# Exploring a minibinder's interface with SAICAR synthase

The target is phosphoribosylaminoimidazole-succinocarboxamide (SAICAR) synthase from *Bacillus subtilis*.

Target sequence: MNIVKNELLYEGKAKKIYKTDDENTLYVVYKDSATAFNGEKKAEISGKGRLNNEISSLIFKHLHAKGINNHFIERISETEQLIKKVTIVPLEVVVRNVVAGSMSKRLGIPEGTELEQPIIEFYYKDDALGDPLITEDHIWLLKAATPEQVETIKSITTIVNEELQSIFDDCHVRLIDFKLEFGLDAEGQVLLADEISPDTCRLWDKETNEKLDKDLFRRNLGSLTDAYEEIFNRLGGIHHV

Starting minibinder sequence: SAEFERQLEAKKAQIRAMTPERRKQLLGEQIFLLMQSGARGDLTPAEEEMTVRLVDLLMELQVIDEAAAAQ

Here is the predicted structure of the unmutated complex.
């Protein structure tokens, strides 16, 4: 397919999204940059964009093979991919398998506490509001998704959680929690969107409970990209044949 | 307090012992942590203060590291 990257549509903190010659296809470029304090502090994290692009591409490709529809089309390079154009549903959908992070603080339950069944949380994507935790009734009130779309999202989310746990378990990795985002195609069908990468997951070594994601580096001054590279190397086994 | 400052000085010693390349990467990682701190609620006020203090050191050392590399 002859795809030409055209004008920039959106630049977020993790990636740039461009139009293409195909109105239903977008071109994504993953970034190494990080900024804080309204851009006053800037730096590059060499390798971060590549690892997120490569890992998300691997996972979305695997999910396609398992019949889970998503926006991923093709990995173009180490830092670039093509995706289907969708209308983003303004929700972050979080799955909790083990208590960690904000859930631990909010509920006063120790980090590491295993849940007997997964918990699905919804957050409203609105930077001004700080992406608040909301109920399903709030989704309807906000007109963020219809009840039918919410049921579809929950169904897909449950299947994705089971599949991701299987993938990571085969690599000796515990999937602690993760975030999903969804979009609507031109026909109004719900598609898995955004990314599934170390930036969107909490991953611990299954035997040692050593944290293999971004949490590792903050506590011990370890390398973020070494942790991401380890995850990528472990996932190499899911590409056999 | 005293425990916070002891931990901070230990982390500063670790940073000063790193290569310029590792410090550059760590600076980006610490800034990334600050960028995400509000979205997931992952940092306590003490952790956020520690991170800011480490970023300040890393930015100071970056000036020195870049000057050395230009020679």
């Amino acid at each position: 397919m002859n795809i030409v990257k055209n004008e920039l549509l959106y630049e977020g903190k993790a990636k740039k999204i461009y139009k293409t010659d195909d109105e239903n296809t977008l071109y994504v470029v993953y970034k190494d940059s990080a900024t804080a304090f309204n851009g006053e502090k800037k730096a590059e994290i060499s390798g971060k964009g590549r690892l997120n692009n490569e890992i998300s591409s691997l996972i979305f490709k695997h999910l396609h093979a398992k019949g889970i529809n998503n926006h991923f089309i093709e990995r173009i390079s180490e830092t670039e991919q093509l995706i289907k154009k969708v209308t983003i549903v303004p929700l972050e959908v979080v799955v909790r398998n083990v208590v960690a992070g904000s859930m631990s603080k909010r509920l006063g339950i120790p980090e590491g506490t295993e849940l007997e069944q997964p918990i699905i949380e919804f957050y409203y994507k609105d930077d001004a509001l700080g992406d608040p935790l909301i109920t399903e009734d709030h989704i309807w009130l906000l007109k963020a998704a219809t009840p039918e779309q919410v049921e579809t999202i929950k169904s897909i989310t449950t299947i994705v959680n089971e599949e991701l746990q299987s993938i990571f378990d085969d690599c000796h990795v515990r999937l602690i929690d993760f975030k999903l985002e969804f979009g609507l195609d031109a026909e109004g069908q719900v598609l898995l969107a955004d990314e599934i990468s170390p930036d969107t997951c909490r991953l611990w070594d299954k035997e040692t409970n050593e944290k293999l994601d971004k949490d590792l580096f903050r506590r011990n001054l370890g390398s973020l990209t070494d942790a991401y590279e380890e995850i990528f190397n472990r996932l190499g086994g899911i590409h056999h044949v | 307090s005293a425990e916070f400052e002891r931990q901070l000085e230990a982390k500063k010693a670790q940073i000063r012992a790193m290569t310029p390349e590792r410090r550059k990467q760590l600076l980006g990682e610490q800034i990334f942590l600050l960028m995400q701190s509000g979205a997931r609620g992952d940092l306590t006020p003490a952790e956020e203060e520690m991170t800011v203090r480490l970023v300040d050191l890393l930015m100071e050392l970056q000036v020195i590291d870049e000057a050395a590399a230009a020679q």

All structures and outcomes here are computational predictions, untested by experiment.

## 1. What happens with threonine in place of Ser37 and glutamate in place of Met59?

In the binder, loop residue Ser37 makes no lasting target contact, while Met59, in helix 3, rests against target Lys41. The pair is expected to help, and this variant becomes the reference for the next comparison. Thr37 stays free, and Glu59 adds a salt bridge to that lysine. The charges match, but either substitution could be responsible.

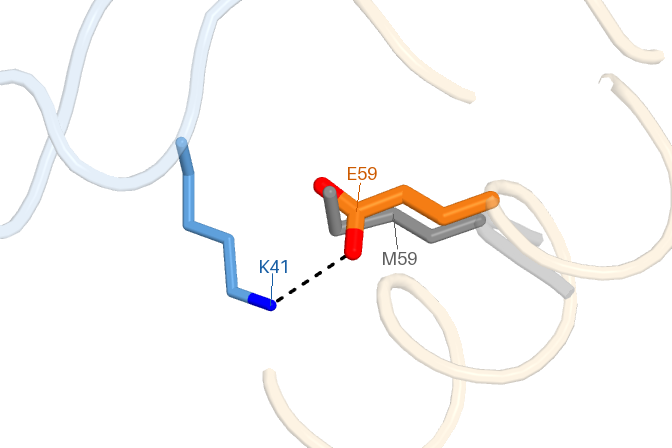
Glutamate (orange) in place of Met59 (gray), beside target Lys41 (blue). The close-ups each come from a single predicted structure, whose polar contacts are dashed; the description keeps to bonds found in a majority of the models.

## 2. What about leucine in place of Ile31, glutamate in place of Met35 and methionine in place of Arg40?

In helix 2, Ile31 touches target Ala34, Thr35, Lys41 and Lys42, and Met35 touches target Lys13, Ala34 and Thr35. The loop's Arg40 hydrogen-bonds to the backbone of target Asp199.

The calculation favors this variant, making it the reference. Leu31 trades target Thr35 for Ala43, Glu35 hydrogen-bonds to target Thr35 and Lys13, and Met40 lies against target Lys179 and Thr200. Better polar pairing may contribute, though no substitution is isolated.

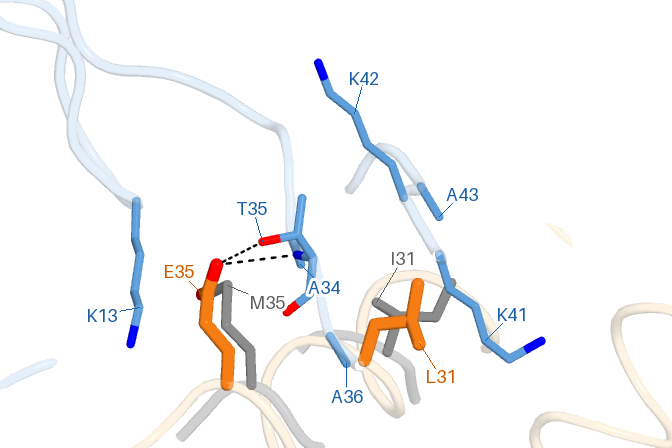
Leucine in place of Ile31 and glutamate in place of Met35, near target Lys13, Thr35 and Ala43.

## 3. How do phenylalanine in place of Lys11, proline in place of Ala39 and tyrosine in place of Met40 fare?

Lys11, in helix 1, touches target Leu221. In the loop, Ala39 meets target Val94 and Tyr123, and Met40 meets target Lys179 and Thr200. The prediction hardly moves, so the reference stays. Tyr40 spreads further and hydrogen-bonds to target Asp177, without a net gain for the trio.

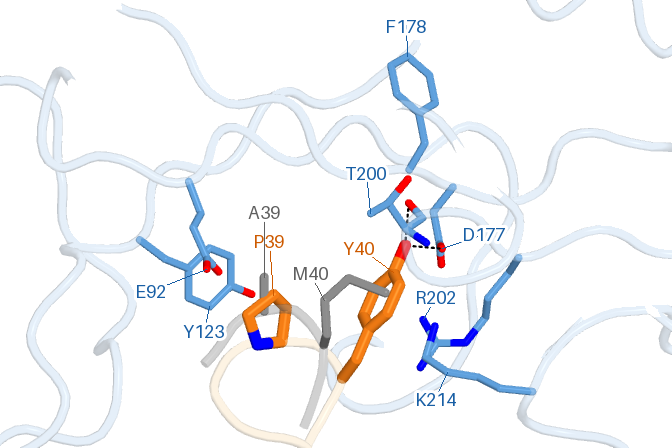
Tyrosine in place of Met40 and proline in place of Ala39, near target Tyr123 and Asp177.

## 4. What does glutamate in place of Gly38 do?

This loop glycine only grazes target Gly130 and Asp131. The substitution is probably disfavored and is dropped. Glu38 reaches target Ser102 and Tyr123, but Glu35 loses its hydrogen bonds to target Thr35. The cost may come from adding negative charge near target Asp131.

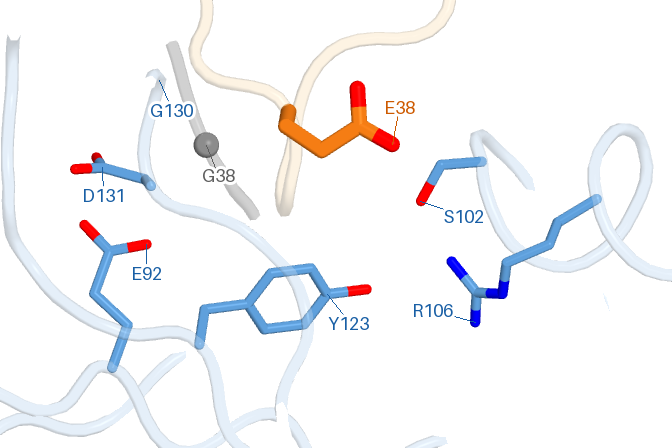
Glutamate in place of Gly38, near target Ser102, Tyr123 and Asp131.

## 5. What follows from arginine in place of Lys11, leucine in place of Phe32 and arginine in place of Met40?

Lys11 touches target Leu221, and Met40 target Lys179 and Thr200. Phe32, in helix 2, nestles among target Ile45, Lys48, Asp199, Lys214 and Leu224.

This combination is expected to hurt. Both arginines gain hydrogen bonds, and Arg40 pairs with target Asp177, but it also approaches the target's positive Arg202 and Lys214. That repulsion, or the smaller Leu32 losing target Asp199, may outweigh the gains.

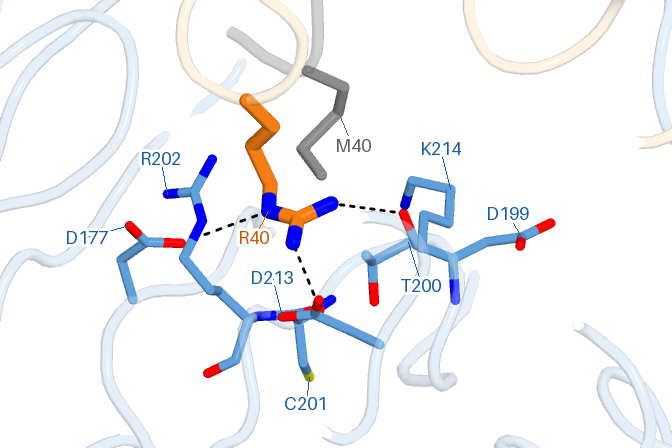
Arginine in place of Met40, among target Asp177, Arg202 and Lys214.

## 6. Do asparagine in place of Gln25 and methionine in place of Glu59 matter?

Gln25, in helix 2, contacts target Ile45 and Ser46, while Glu59 pairs with target Lys41. The calculation has no clear preference, and the reference stands. Asn25 keeps a hydrogen bond to target Ser46, while Met59 gives up the salt bridge, which may be dispensable.

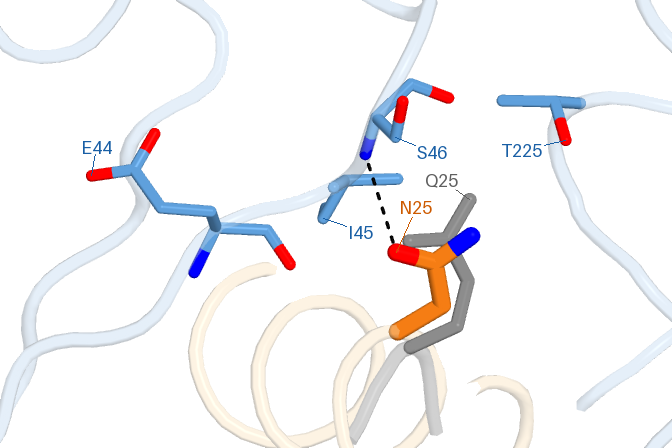
Asparagine in place of Gln25, beside target Ile45 and Ser46.

## 7. How does valine in place of Phe32 fare?

The ring sits among target Ile45, Lys48, Asp199, Lys214 and Leu224. Valine is strongly disfavored by the calculation. It only skims this pocket, probably because it is too short to fill the space.

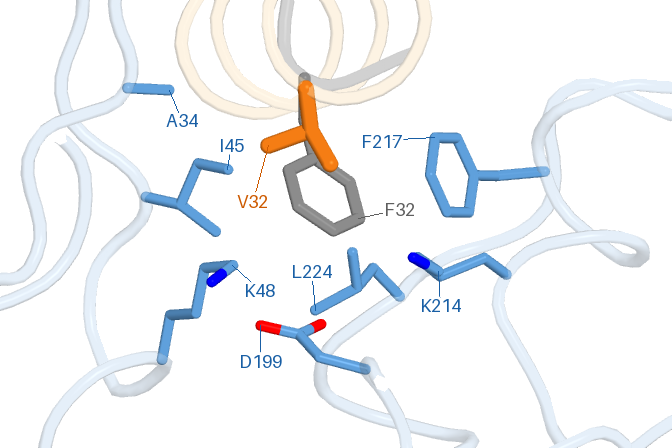
Valine in place of Phe32, with target Ile45, Lys48, Lys214 and Leu224.

## 8. What about proline in place of Ala39 alone?

Ala39 leans on target Val94 and Tyr123. Proline is expected to help slightly and joins the reference. It keeps both contacts, while hydrogen bonds appear from Met40's backbone to target Lys214 and from Asp42 to target Ser102. Proline may stiffen the loop in a useful shape.

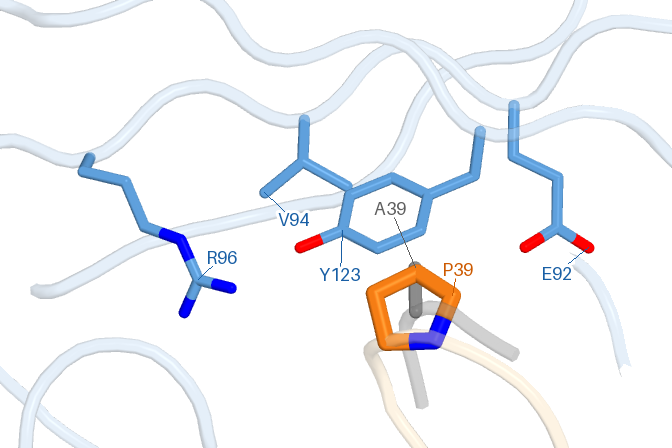
Proline in place of Ala39, beside target Val94 and Tyr123.

## 9. Does alanine in place of Glu59 make a difference?

Glu59 forms a salt bridge with target Lys41. Removing it is expected to change little, and the reference is kept. Alanine scarcely reaches the lysine, suggesting that this charge pair contributes little.

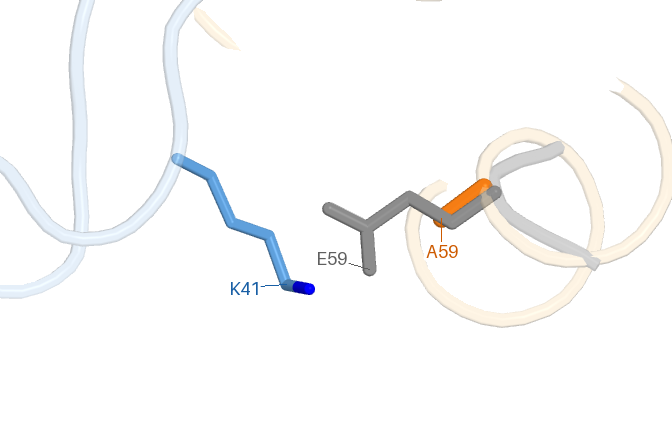
Alanine in place of Glu59, near target Lys41.

## 10. What does aspartate in place of Thr37 do?

Thr37 brushes target Lys13 and Asp131 from the loop. The variant comes out level and is not adopted. Asp37 gains a salt bridge to target Lys13, possibly offset by repulsion from target Asp127 and Asp131.

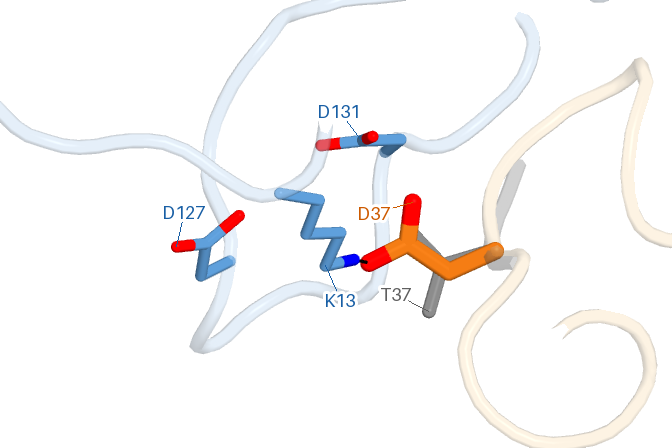
Aspartate in place of Thr37, with target Lys13, Asp127 and Asp131.

## 11. What happens with isoleucine in place of Leu31, phenylalanine in place of Met40 and alanine in place of Glu59?

Leu31 touches target Ala34 and Lys41 through Ala43, Met40 meets target Lys179, Thr200, Cys201 and Lys214, and Glu59 pairs with target Lys41. The calculation disfavors the set. Ile31 and Phe40 pack broadly, but the salt bridge disappears and Glu35 loses a hydrogen bond to target Thr35. These contacts single out no cause.

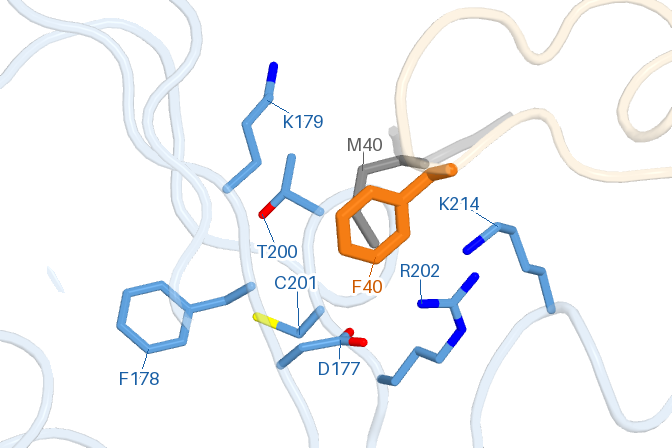
Phenylalanine in place of Met40, near target Phe178, Thr200 and Cys201.

## 12. And phenylalanine in place of Met40 alone?

Met40's side chain lies along target Lys179, Thr200 and Cys201. The substitution is neither favored nor disfavored, so methionine stays. The ring settles against target Thr200, Arg202 and Lys214. Since Ala59 alone is also neutral, the previous setback may reflect Ile31 or the combination.

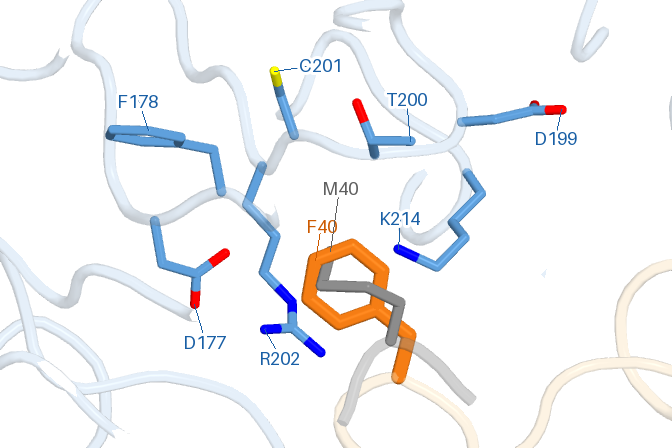
Phenylalanine in place of Met40, near target Thr200, Arg202 and Lys214.

## 13. How does tryptophan in place of Leu43 fare?

This loop leucine rests on target Arg218. Tryptophan is expected to hurt. It keeps that contact, but Glu29 loses target Phe217 and Leu31 loses target Ala34. Other contacts form, suggesting that the bulky ring shifts how helix 2 sits.

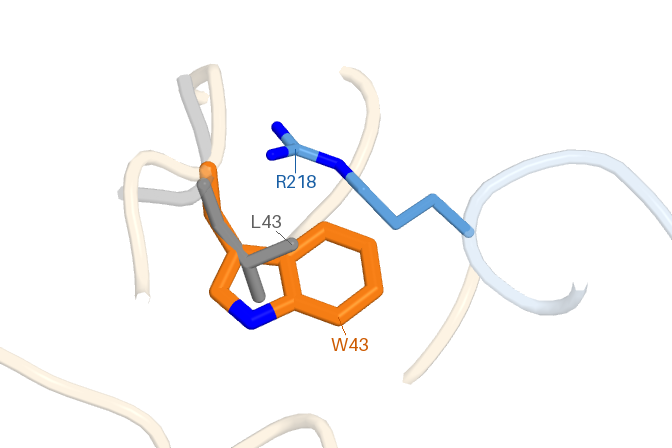
Tryptophan in place of Leu43, beside target Arg218.

## 14. What about phenylalanine in place of Leu31 and tyrosine in place of Gly38?

Leu31 touches target Ala34 and Lys41 through Ala43, while Gly38 grazes target Gly130 and Asp131. The predicted result is a draw, leaving the reference unchanged. Phe31 adds target Ala36 and Tyr38 engages target Ser102 and Tyr123, perhaps offset by Glu35's lost hydrogen bonds to target Thr35.

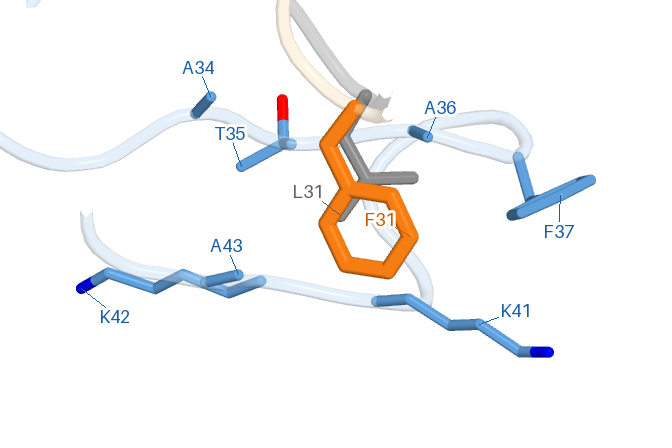
Phenylalanine in place of Leu31, near target Ala34, Ala36 and Lys41.

## 15. Does arginine in place of Glu48 matter?

Glu48, in helix 3, has no persistent target partner. The charge reversal is expected to be neutral and is not kept. Arginine finds no partner either, which likely explains the indifference.

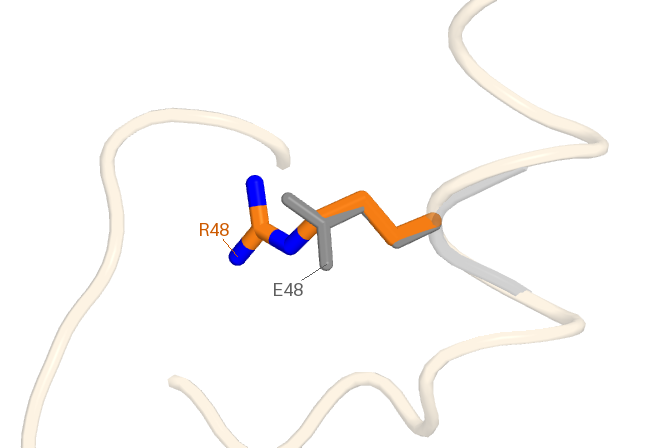
Arginine in place of Glu48, with no target residue close enough to show.

## 16. What follows from phenylalanine in place of Gln30, methionine in place of Leu33 and glutamine in place of Glu35?

Along helix 2, Gln30 skims target Phe217 and Leu221, Leu33 touches target Phe217 and Arg218, and Glu35 engages target Lys13 and Thr35.

The variant is slightly disfavored. Phe30 and Met33 reach target Leu216, but Met33 abandons leucine's partners, and Gln35 lacks the backbone hydrogen bond to target Lys13. Either loss could contribute.

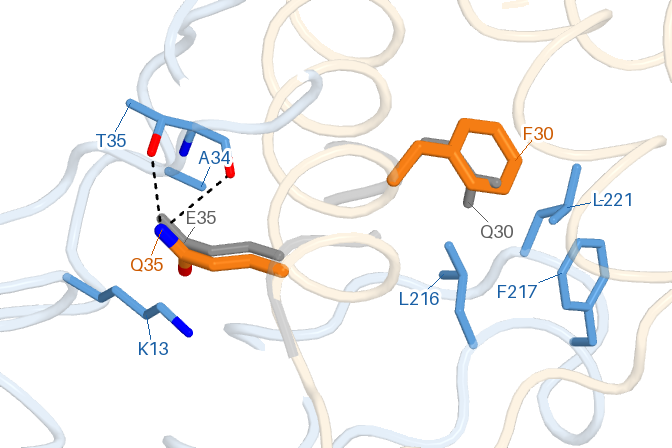
Glutamine in place of Glu35 and phenylalanine in place of Gln30, with target Lys13, Thr35 and Phe217.

## 17. What do serine in place of Asp42 and methionine in place of Leu54 do?

The loop's Asp42 forms salt bridges with target Arg202 and Arg218, while Leu54, in helix 3, hardly reaches target Leu221. The calculation is indifferent, and the reference holds. Ser42 loses both bridges, but its backbone hydrogen bond to target Arg218 and Met54's packing against target Leu221 may compensate.

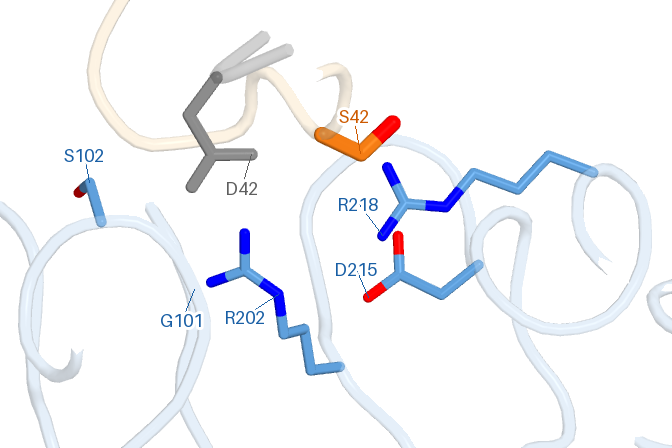
Serine in place of Asp42, near target Ser102, Arg202 and Arg218.

## What this target wants

The best design is variant 8: SAEFERQLEAKKAQIRAMTPERRKQLLGEQLFLLEQTGPMGDLTPAEEEMTVRLVDLLEELQVIDEAAAAQ

It carries Leu31, Glu35, Thr37, Pro39, Met40 and Glu59. The calculation strongly favors it over the start, with moderate confidence in the modelled interface.

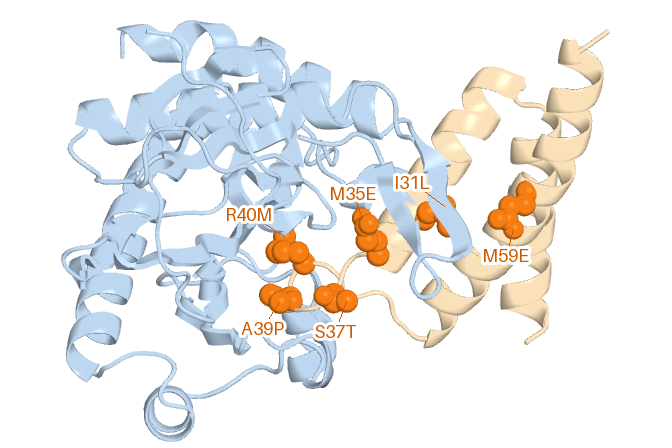
The final complex, with the target pale blue, the binder pale orange and substituted side chains as orange spheres.

The predictions favor a binder anchored through helix 2, most clearly by a large hydrophobic ring at position 32, against target Ile45 and Leu224. Leucines at 31 and 33 and a hydrogen-bonding glutamate at 35 accompany it, though their support comes from combined substitutions. Helix 1 adds packing around target Leu221.

In the loop, the predictions slightly prefer proline at 39 and accept uncharged methionine or phenylalanine at 40. Positions 48 and 59 look tolerant. They disfavor shrinking Phe32 to valine, enlarging Leu43 to tryptophan and probably placing glutamate at 38. New salt bridges offer no dependable predicted gain where the target has a like charge close by.